# Tuning an antibody against PqqD

The starting design is an antibody Fv modelled on coenzyme PQQ synthesis protein D (PqqD) from Microbacterium. Its CDR-H3 loop pairs with a target strand, while neighbouring loops rest against helices. All structures and outcomes here are computed predictions, untested by experiment.

Target: MGHSETQQWRIADAVAWTSNSDGIVALDLESETAHPTALLGTAAFIWDELDANGPIDTEHLLRNIAMAFEVGVDEIRADVIDLLATLRDGGLATTQVSTTVG

Starting design: VH: QVQLVQSGAEVKKPGSSVKVSCKASGGTSNDRRVSWVRQAPGQGLEWMGWINEKSGHTNYAQKFQGRVIITADESSNTAYMELNSLKSEDTAVYYCAKGEGSDDENVIDFGIGGFDIWGQGTMVTVSS VL: DIVLTQTPLSLPVSLGDQASISCRSSQSINPYRGIYPYHWYLQKPGQSPKLLIYKVSNLDSGVPDRFSGSGSGTDFTLKISRVEAEDLGVYFCSQSKPFKPITFGAGTKLELK

Structure prediction before any mutation:
Amino acid sequence: MGHSETQQWRIADAVAWTSNSDGIVALDLESETAHPTALLGTAAFIWDELDANGPIDTEHLLRNIAMAFEVGVDEIRADVIDLLATLRDGGLATTQVSTTVG
Amino acid sequence: QVQLVQSGAEVKKPGSSVKVSCKASGGTSNDRRVSWVRQAPGQGLEWMGWINEKSGHTNYAQKFQGRVIITADESSNTAYMELNSLKSEDTAVYYCAKGEGSDDENVIDFGIGGFDIWGQGTMVTVSS
Amino acid sequence: DIVLTQTPLSLPVSLGDQASISCRSSQSINPYRGIYPYHWYLQKPGQSPKLLIYKVSNLDSGVPDRFSGSGSGTDFTLKISRVEAEDLGVYFCSQSKPFKPITFGAGTKLELK
Repeated sequence: MGHSETQQWRIADAVAWTSNSDGIVALDLESETAHPTALLGTAAFIWDELDANGPIDTEHLLRNIAMAFEVGVDEIRADVIDLLATLRDGGLATTQVSTTVG
Repeated sequence: QVQLVQSGAEVKKPGSSVKVSCKASGGTSNDRRVSWVRQAPGQGLEWMGWINEKSGHTNYAQKFQGRVIITADESSNTAYMELNSLKSEDTAVYYCAKGEGSDDENVIDFGIGGFDIWGQGTMVTVSS
Repeated sequence: DIVLTQTPLSLPVSLGDQASISCRSSQSINPYRGIYPYHWYLQKPGQSPKLLIYKVSNLDSGVPDRFSGSGSGTDFTLKISRVEAEDLGVYFCSQSKPFKPITFGAGTKLELK
């Protein structure tokens, strides 16, 4: 029986954050050089999606963002993937592989 | 403190093209978009488009679709705006602008802030 | 595109007056976290625009507290409690709905009577 593999996004294990009216302040607790990172604008929304719905497939995340901002998935794909990669490079988000077994 | 420094003034003939540069220096900006905004003499501000400097994705105002090309060279921290088929009505000061001008690399902002960093402006005069 | 209509287009004042400038949006933008992406800029003669107020009501760094912004839905207002000479110039409202074209109002010239 086959299975499908999808990339899922989630908040990294060692991250602490707080929420305020402007957005999110997040900190990688395992980074020796980390300063808190402010996530503003669309980055704060993406964080809220990861918090609420992660681990989440990339395509599901894109659909949720597109719906919330009343845009098409193709209009935002490149920008959102770039932002997710930025969060991963900063140690705030990470990926995992999900295997769906029937 | 991020600064945007633009190329110098240009005088162009109708039907020609202009390419204005915008170089970021003096720090980093956490907003990956560079916008271009123009202002004809005695007139208001007119957004032309933006580019995401990392992904290369562009969005253009409908009025400029087909005439404007916005590009970026991430390695030199420089964005460019090219406007083709110039007319006298294109005589304006052209600005580049970005949101979130913090030197603090620990701010990530994508999309809903205002422009707090502006270039000095480039006067483009289109005259026969 | 979202059209922003500013009123008035010209606002003659005496120094010390209160001033109020309106910006009306052609569409409502659903706020995220209560945040409306509407901003105000001041442009003085010969200068680039400068951000005054972002996200409706937040003063940019160095902006005096005689400035305030308010609004929701489609109606947004900038107020100056006591106009000073340095406040003269052209005020623009703007919107920056994520992933969509950015637009500006036509401007309001604040000038001495």

Binder residues carry HC (heavy chain) or LC (light chain), and unprefixed residues are the target's. Numbering is sequential along each chain.

## 1. HC 107 and 112

HC V107 lies against A38 and L40, and HC I112 against G41. What do HC V107→I and HC I112→E do?

Predicted affinity is higher, and this candidate becomes the parent sequence. HC I107 keeps L40, while HC E112 keeps G41 and hydrogen-bonds to T42's backbone and side chain. Those bonds plausibly help, though neither change is tested alone.

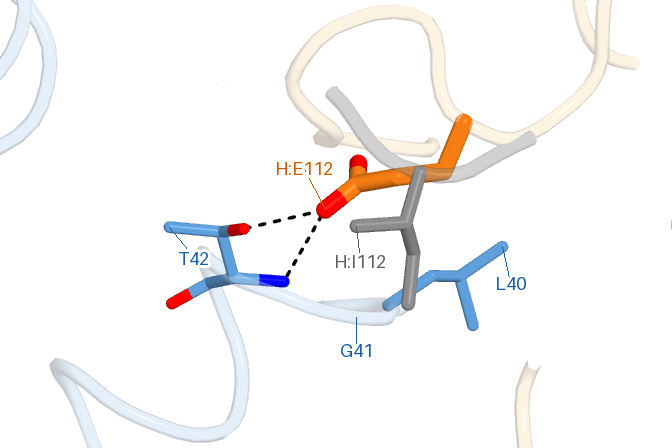
HC I112→E beside L40, G41 and T42, with the old side chain gray, the new one orange and target residues blue. In every panel, a dashed line is a polar contact in that particular model; the text counts only contacts that most of the models share.

## 2. HC 54 and LC 32, 97 and 99

HC K54 touches D82; LC Y32 meets A44, F45 and D48; LC K97 grazes F69; and LC F99 nestles among T42, F69, V71 and I76. How do HC K54→L, LC Y32→L, LC K97→R and LC F99→D fare?

Predicted binding is far weaker, so the parent sequence stays. LC L32 and LC R97 reach F69, but HC L54 loses steady contact and LC D99 retains only V71. Aspartate probably suits this largely hydrophobic patch poorly.

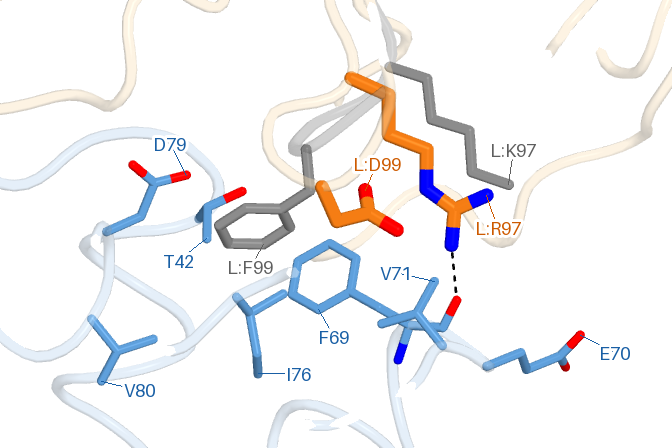
LC F99→D and LC K97→R near T42, F69, V71 and I76.

## 3. HC 106, 107 and 112 and LC 55

HC N106 pairs with A38's backbone, HC I107 touches L40, HC E112 bonds to T42, and LC K55 skims L40. What follows from HC N106→S, HC I107→M, HC E112→L and LC K55→L?

The set is predicted to impair binding and is dropped. HC S106 bonds to P36 instead, HC M107 adds A38, and HC L112 touches only G41. Losing hydrogen bonds to A38 and T42 may be the cost.

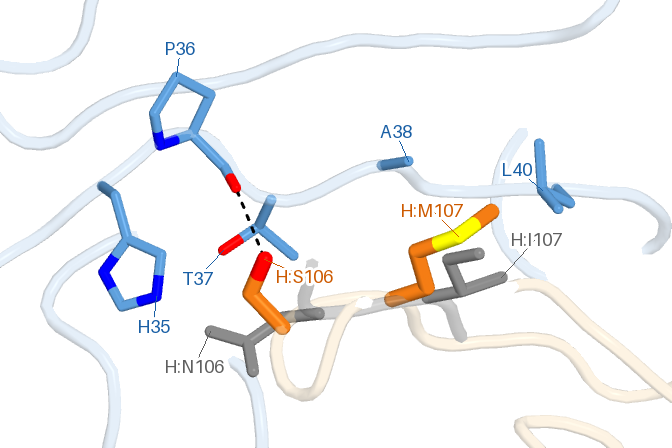
HC N106→S and HC I107→M beside P36, T37, A38 and L40.

## 4. HC 110 and LC 33

HC F110 contacts T42, A43 and L83, while LC R33 bonds to S19 and N20 and forms a salt bridge with D48. What happens with HC F110→L and LC R33→N?

This candidate is predicted to bind better, and both changes carry forward. HC L110 keeps T42 and L83, while LC N33 makes only glancing contact. Elsewhere, HC S55 and HC H57 bond to D82 as HC R32 releases it. The smaller side chains may let the loops settle differently.

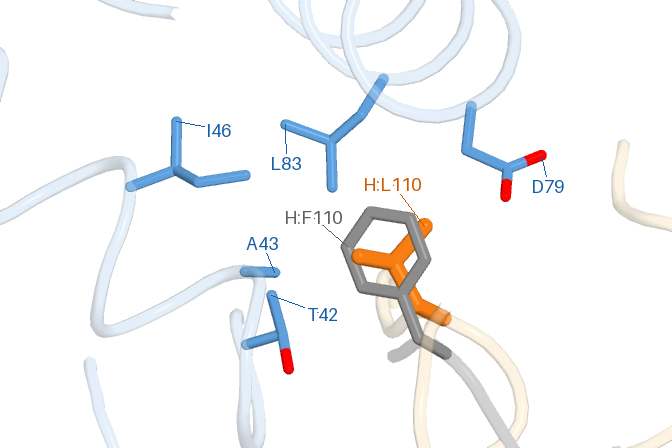
HC F110→L among T42, A43, D79 and L83.

## 5. HC 33 and 104 and LC 55 and 99

HC R33 pairs with D79, HC D104 has no stable partner, LC K55 skims L40, and LC F99 contacts a pocket including I65, F69, I76 and V80. What of HC R33→K, HC D104→N, LC K55→R and LC F99→W?

Predicted affinity is lower, and nothing is kept. HC K33 preserves the salt bridge, while LC W99 gains V71 and a bond to D79 but loses V80. The larger ring may fit less well, and HC H57 also leaves D82.

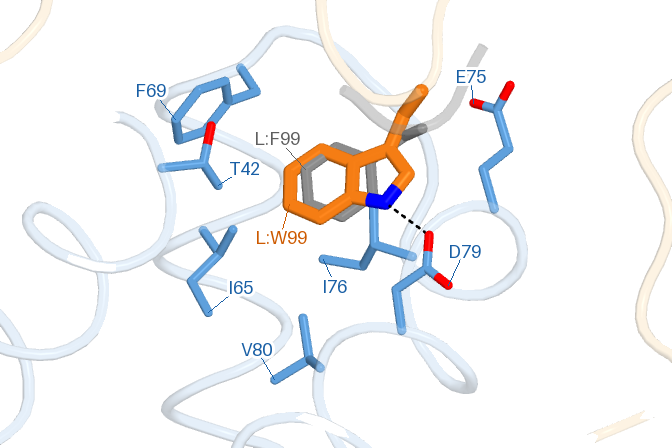
LC F99→W with I65, F69, I76, D79 and V80.

## 6. LC 32 and 35

LC Y32 meets A68 and F69, and LC I35 touches G41. Do LC Y32→K and LC I35→D matter?

Predicted binding is about the same, so the parent sequence stands. LC K32 preserves the tyrosine's contacts and adds F45, while LC D35 only brushes D22 and G41. These positions seem tolerant, unless the two effects cancel.

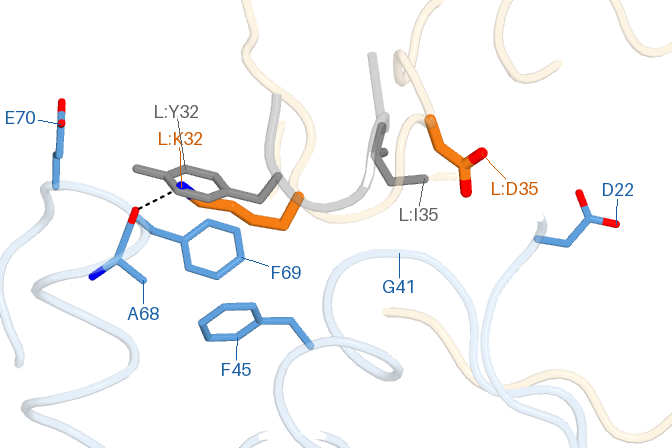
LC Y32→K and LC I35→D near G41, F45, A68 and F69.

## 7. HC 110 and LC 32

HC L110 rests on T42 and L83, and LC Y32 on A68 and F69. What comes of HC L110→R and LC Y32→I?

The pair is predicted to diminish binding and is set aside. HC R110 forms a salt bridge with D79 but leaves T42, and LC I32 touches G41 and F69 without bonding to A68. The bridge may not repay the cost of burying a charge.

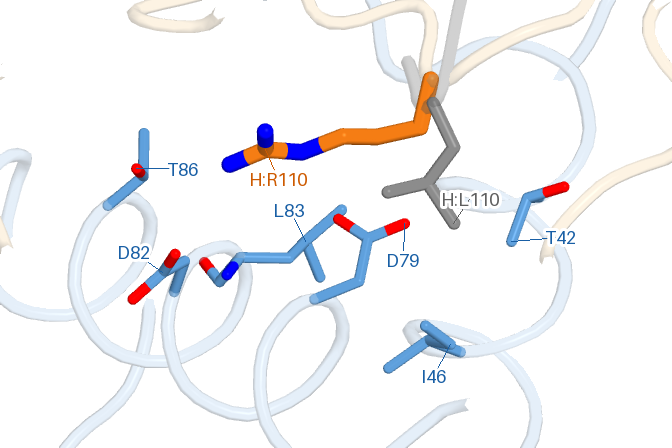
HC L110→R near T42, D79 and L83.

## 8. HC 107 and 110

HC I107 touches L40, and HC L110 touches T42 and L83. How does the design respond to HC I107→L and HC L110→P?

Predicted affinity is much lower, and neither change stays. HC L107 adds A38 and HC P110 keeps both partners, so the contacts explain little. Proline may strain the loop's backbone.

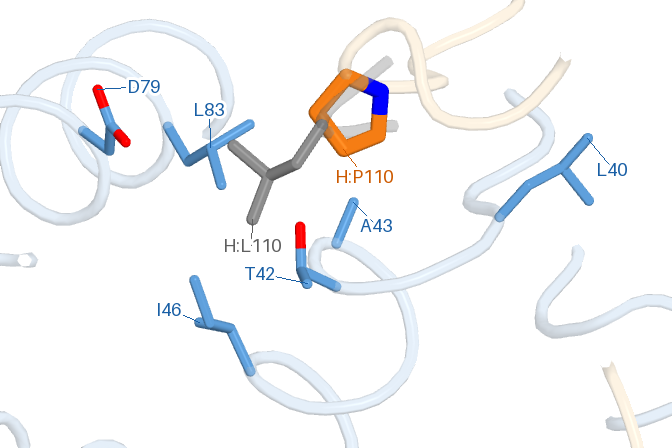
HC L110→P beside L40, T42 and L83.

## 9. HC 52 and 108 and LC 35 and 99

HC N52 grazes D82; HC I108 lies against T37, L39, L83 and T86; LC I35 touches G41; and LC F99 occupies its pocket. What do HC N52→S, HC I108→T, LC I35→L and LC F99→S bring?

The candidate is predicted to bind far worse and is discarded. HC T108 keeps its backbone bonds but loses T37 and T86. HC S52 bonds to D82, and LC S99 to E75 and D79. These polar gains probably cannot replace the lost hydrophobic packing.

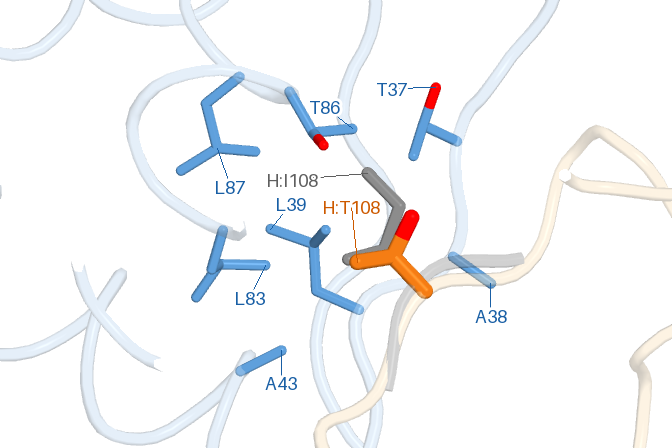
HC I108→T among T37, L39, L83 and T86.

## 10. HC 110 and 112

HC L110 sits against T42 and L83, while HC E112 hydrogen-bonds to T42. Where do HC L110→H and HC E112→V lead?

Predicted binding is much weaker, leaving the parent sequence in place. HC H110 bonds to T42 and D79, while HC V112 only touches G41. A partly buried polar ring, the loss of glutamate's bonds, or both could be responsible.

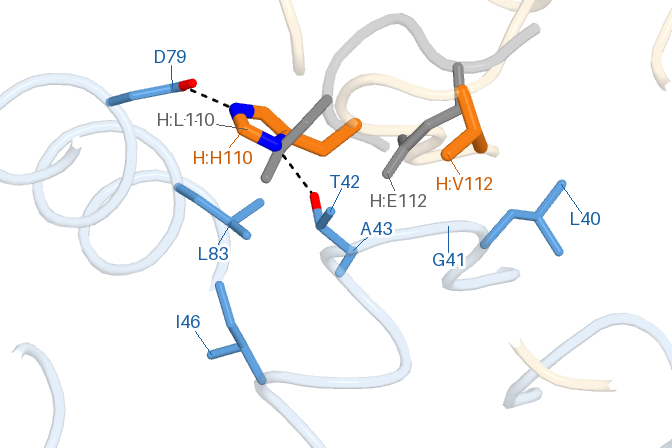
HC L110→H and HC E112→V near G41, T42, D79 and L83.

## 11. HC 55 and LC 100

HC S55 bonds to D82, and LC K100 touches V71 and pairs with E75. What is the effect of HC S55→T and LC K100→L?

Together they are predicted to impair binding and are not adopted. HC T55 scarcely reaches D82, and LC L100 keeps only V71. The missing salt bridge to E75 is a likely contributor.

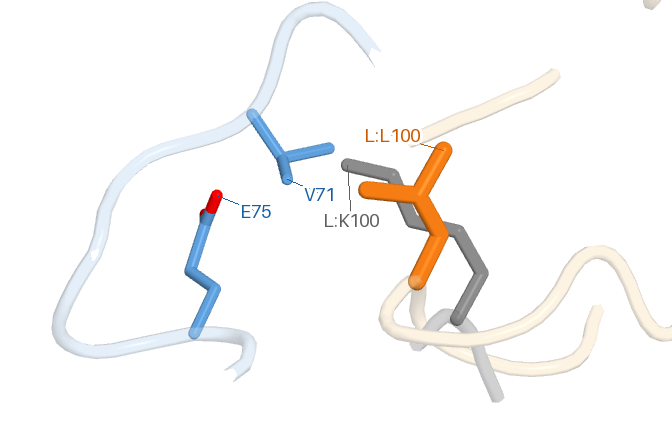
LC K100→L beside V71 and E75.

## 12. HC 31, 54, 55 and 106

HC D31 has no stable partner, HC K54 pairs with D89, HC S55 bonds to D82, and HC N106 meets T37 and A38. How do HC D31→Y, HC K54→F, HC S55→T and HC N106→I fare?

They are predicted to boost binding and enter the parent sequence. HC I106 adds a backbone bond to P36, HC T55 holds D82 while reaching A85 and T86, and HC N52 bonds to T86. HC Y31 and HC F54 make little or no contact. Longer strand pairing and broader helix contact may explain the gain.

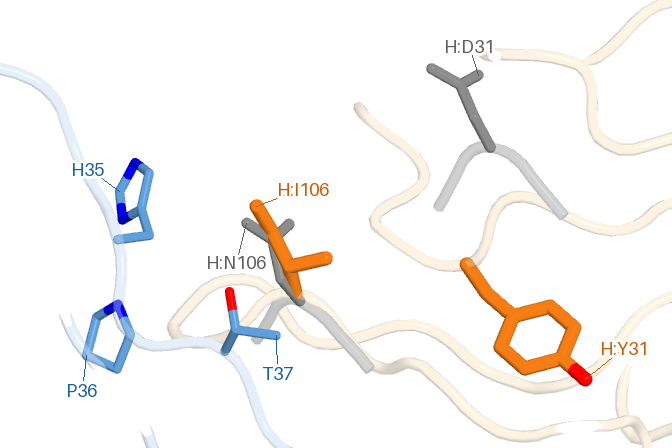
HC N106→I and HC D31→Y, shown with H35, P36 and T37.

## 13. HC 106 and 108

HC I106 pairs with the backbone of P36 and A38, and HC I108 with that of A38 and L40. What happens with HC I106→K and HC I108→D?

Predicted affinity is far lower, and both are rejected. The new residues merely brush the strand, and their backbone bonds vanish. Charged side chains probably support this pairing less well than isoleucine, which is hydrophobic and favors strands.

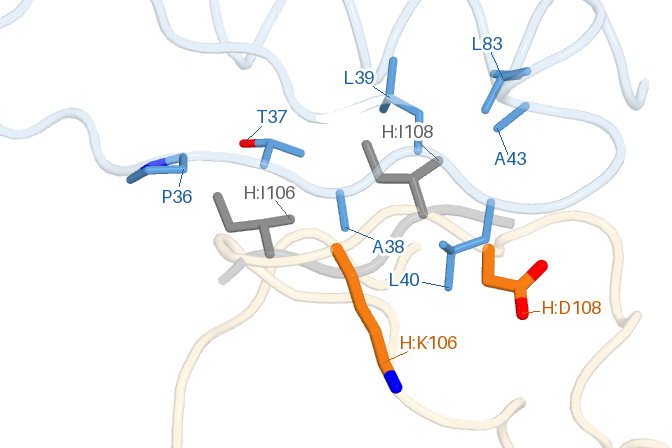
HC I108→D and HC I106→K along P36, T37, A38, L39 and L40.

## 14. HC 108 and LC 99

HC I108 lies against T37, L39 and T86, and LC F99 reaches I65, F69 and V80 in its pocket. What results from HC I108→A and LC F99→V?

This candidate is predicted to bind much worse and is dropped. The pose shifts: HC A108 touches A43 and bonds only to L40, while LC V99 meets V71, E75 and I76. Shrinking both hydrophobic anchors likely unseats the antibody.

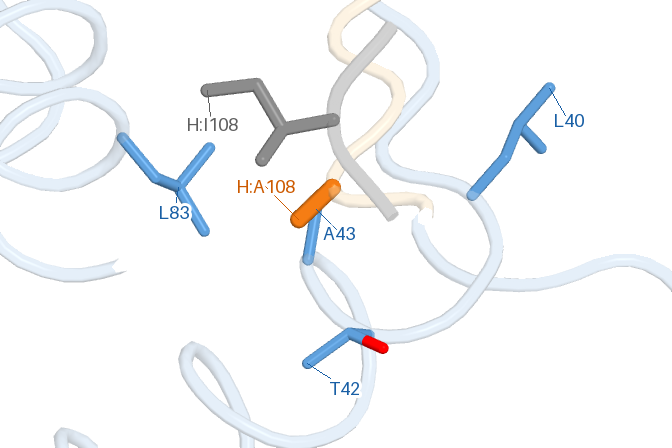
HC I108→A near L40, T42, A43 and L83, with the old binder laid onto the new pose.

## What this target wants

The best design is candidate 12, which includes the changes from candidates 1 and 4. It is predicted to bind far better than the start, with a confidently modelled interface.

Final design: VH: QVQLVQSGAEVKKPGSSVKVSCKASGGTSNYRRVSWVRQAPGQGLEWMGWINEFTGHTNYAQKFQGRVIITADESSNTAYMELNSLKSEDTAVYYCAKGEGSDDEIIIDLGEGGFDIWGQGTMVTVSS VL: DIVLTQTPLSLPVSLGDQASISCRSSQSINPYNGIYPYHWYLQKPGQSPKLLIYKVSNLDSGVPDRFSGSGSGTDFTLKISRVEAEDLGVYFCSQSKPFKPITFGAGTKLELK

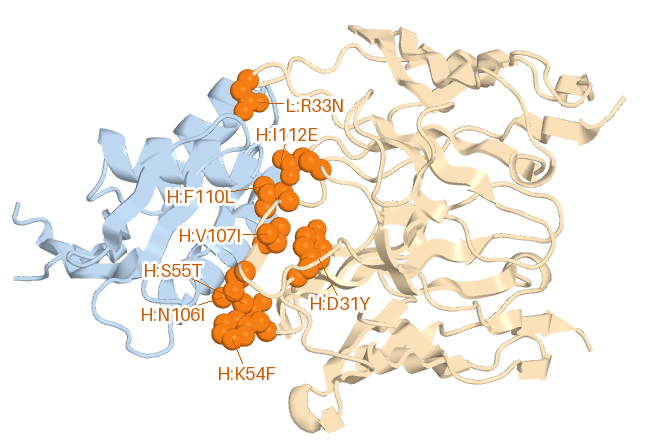
The final complex, with the target pale blue, the binder pale orange and side chains that differ from the start as orange spheres.

The predictions favor isoleucines at HC 106 and HC 108, pairing with the backbone from P36 to L40, and phenylalanine at LC 99 among I65, F69, I76 and V80. Beside T42, they favor leucine at HC 110 and a hydrogen-bond-accepting glutamate at HC 112. The target's acidic residues take basic or polar partners: HC R33 for D79, LC K100 for E75, and HC N52, HC T55 and HC H57 for D82.

The predictions disfavor small or polar residues at HC 108 and LC 99, arginine, histidine or proline at HC 110, and hydrophobic residues at HC 112. New hydrogen bonds do not appear to make up for lost packing. Since every candidate combines changes, each single-position preference remains an inference.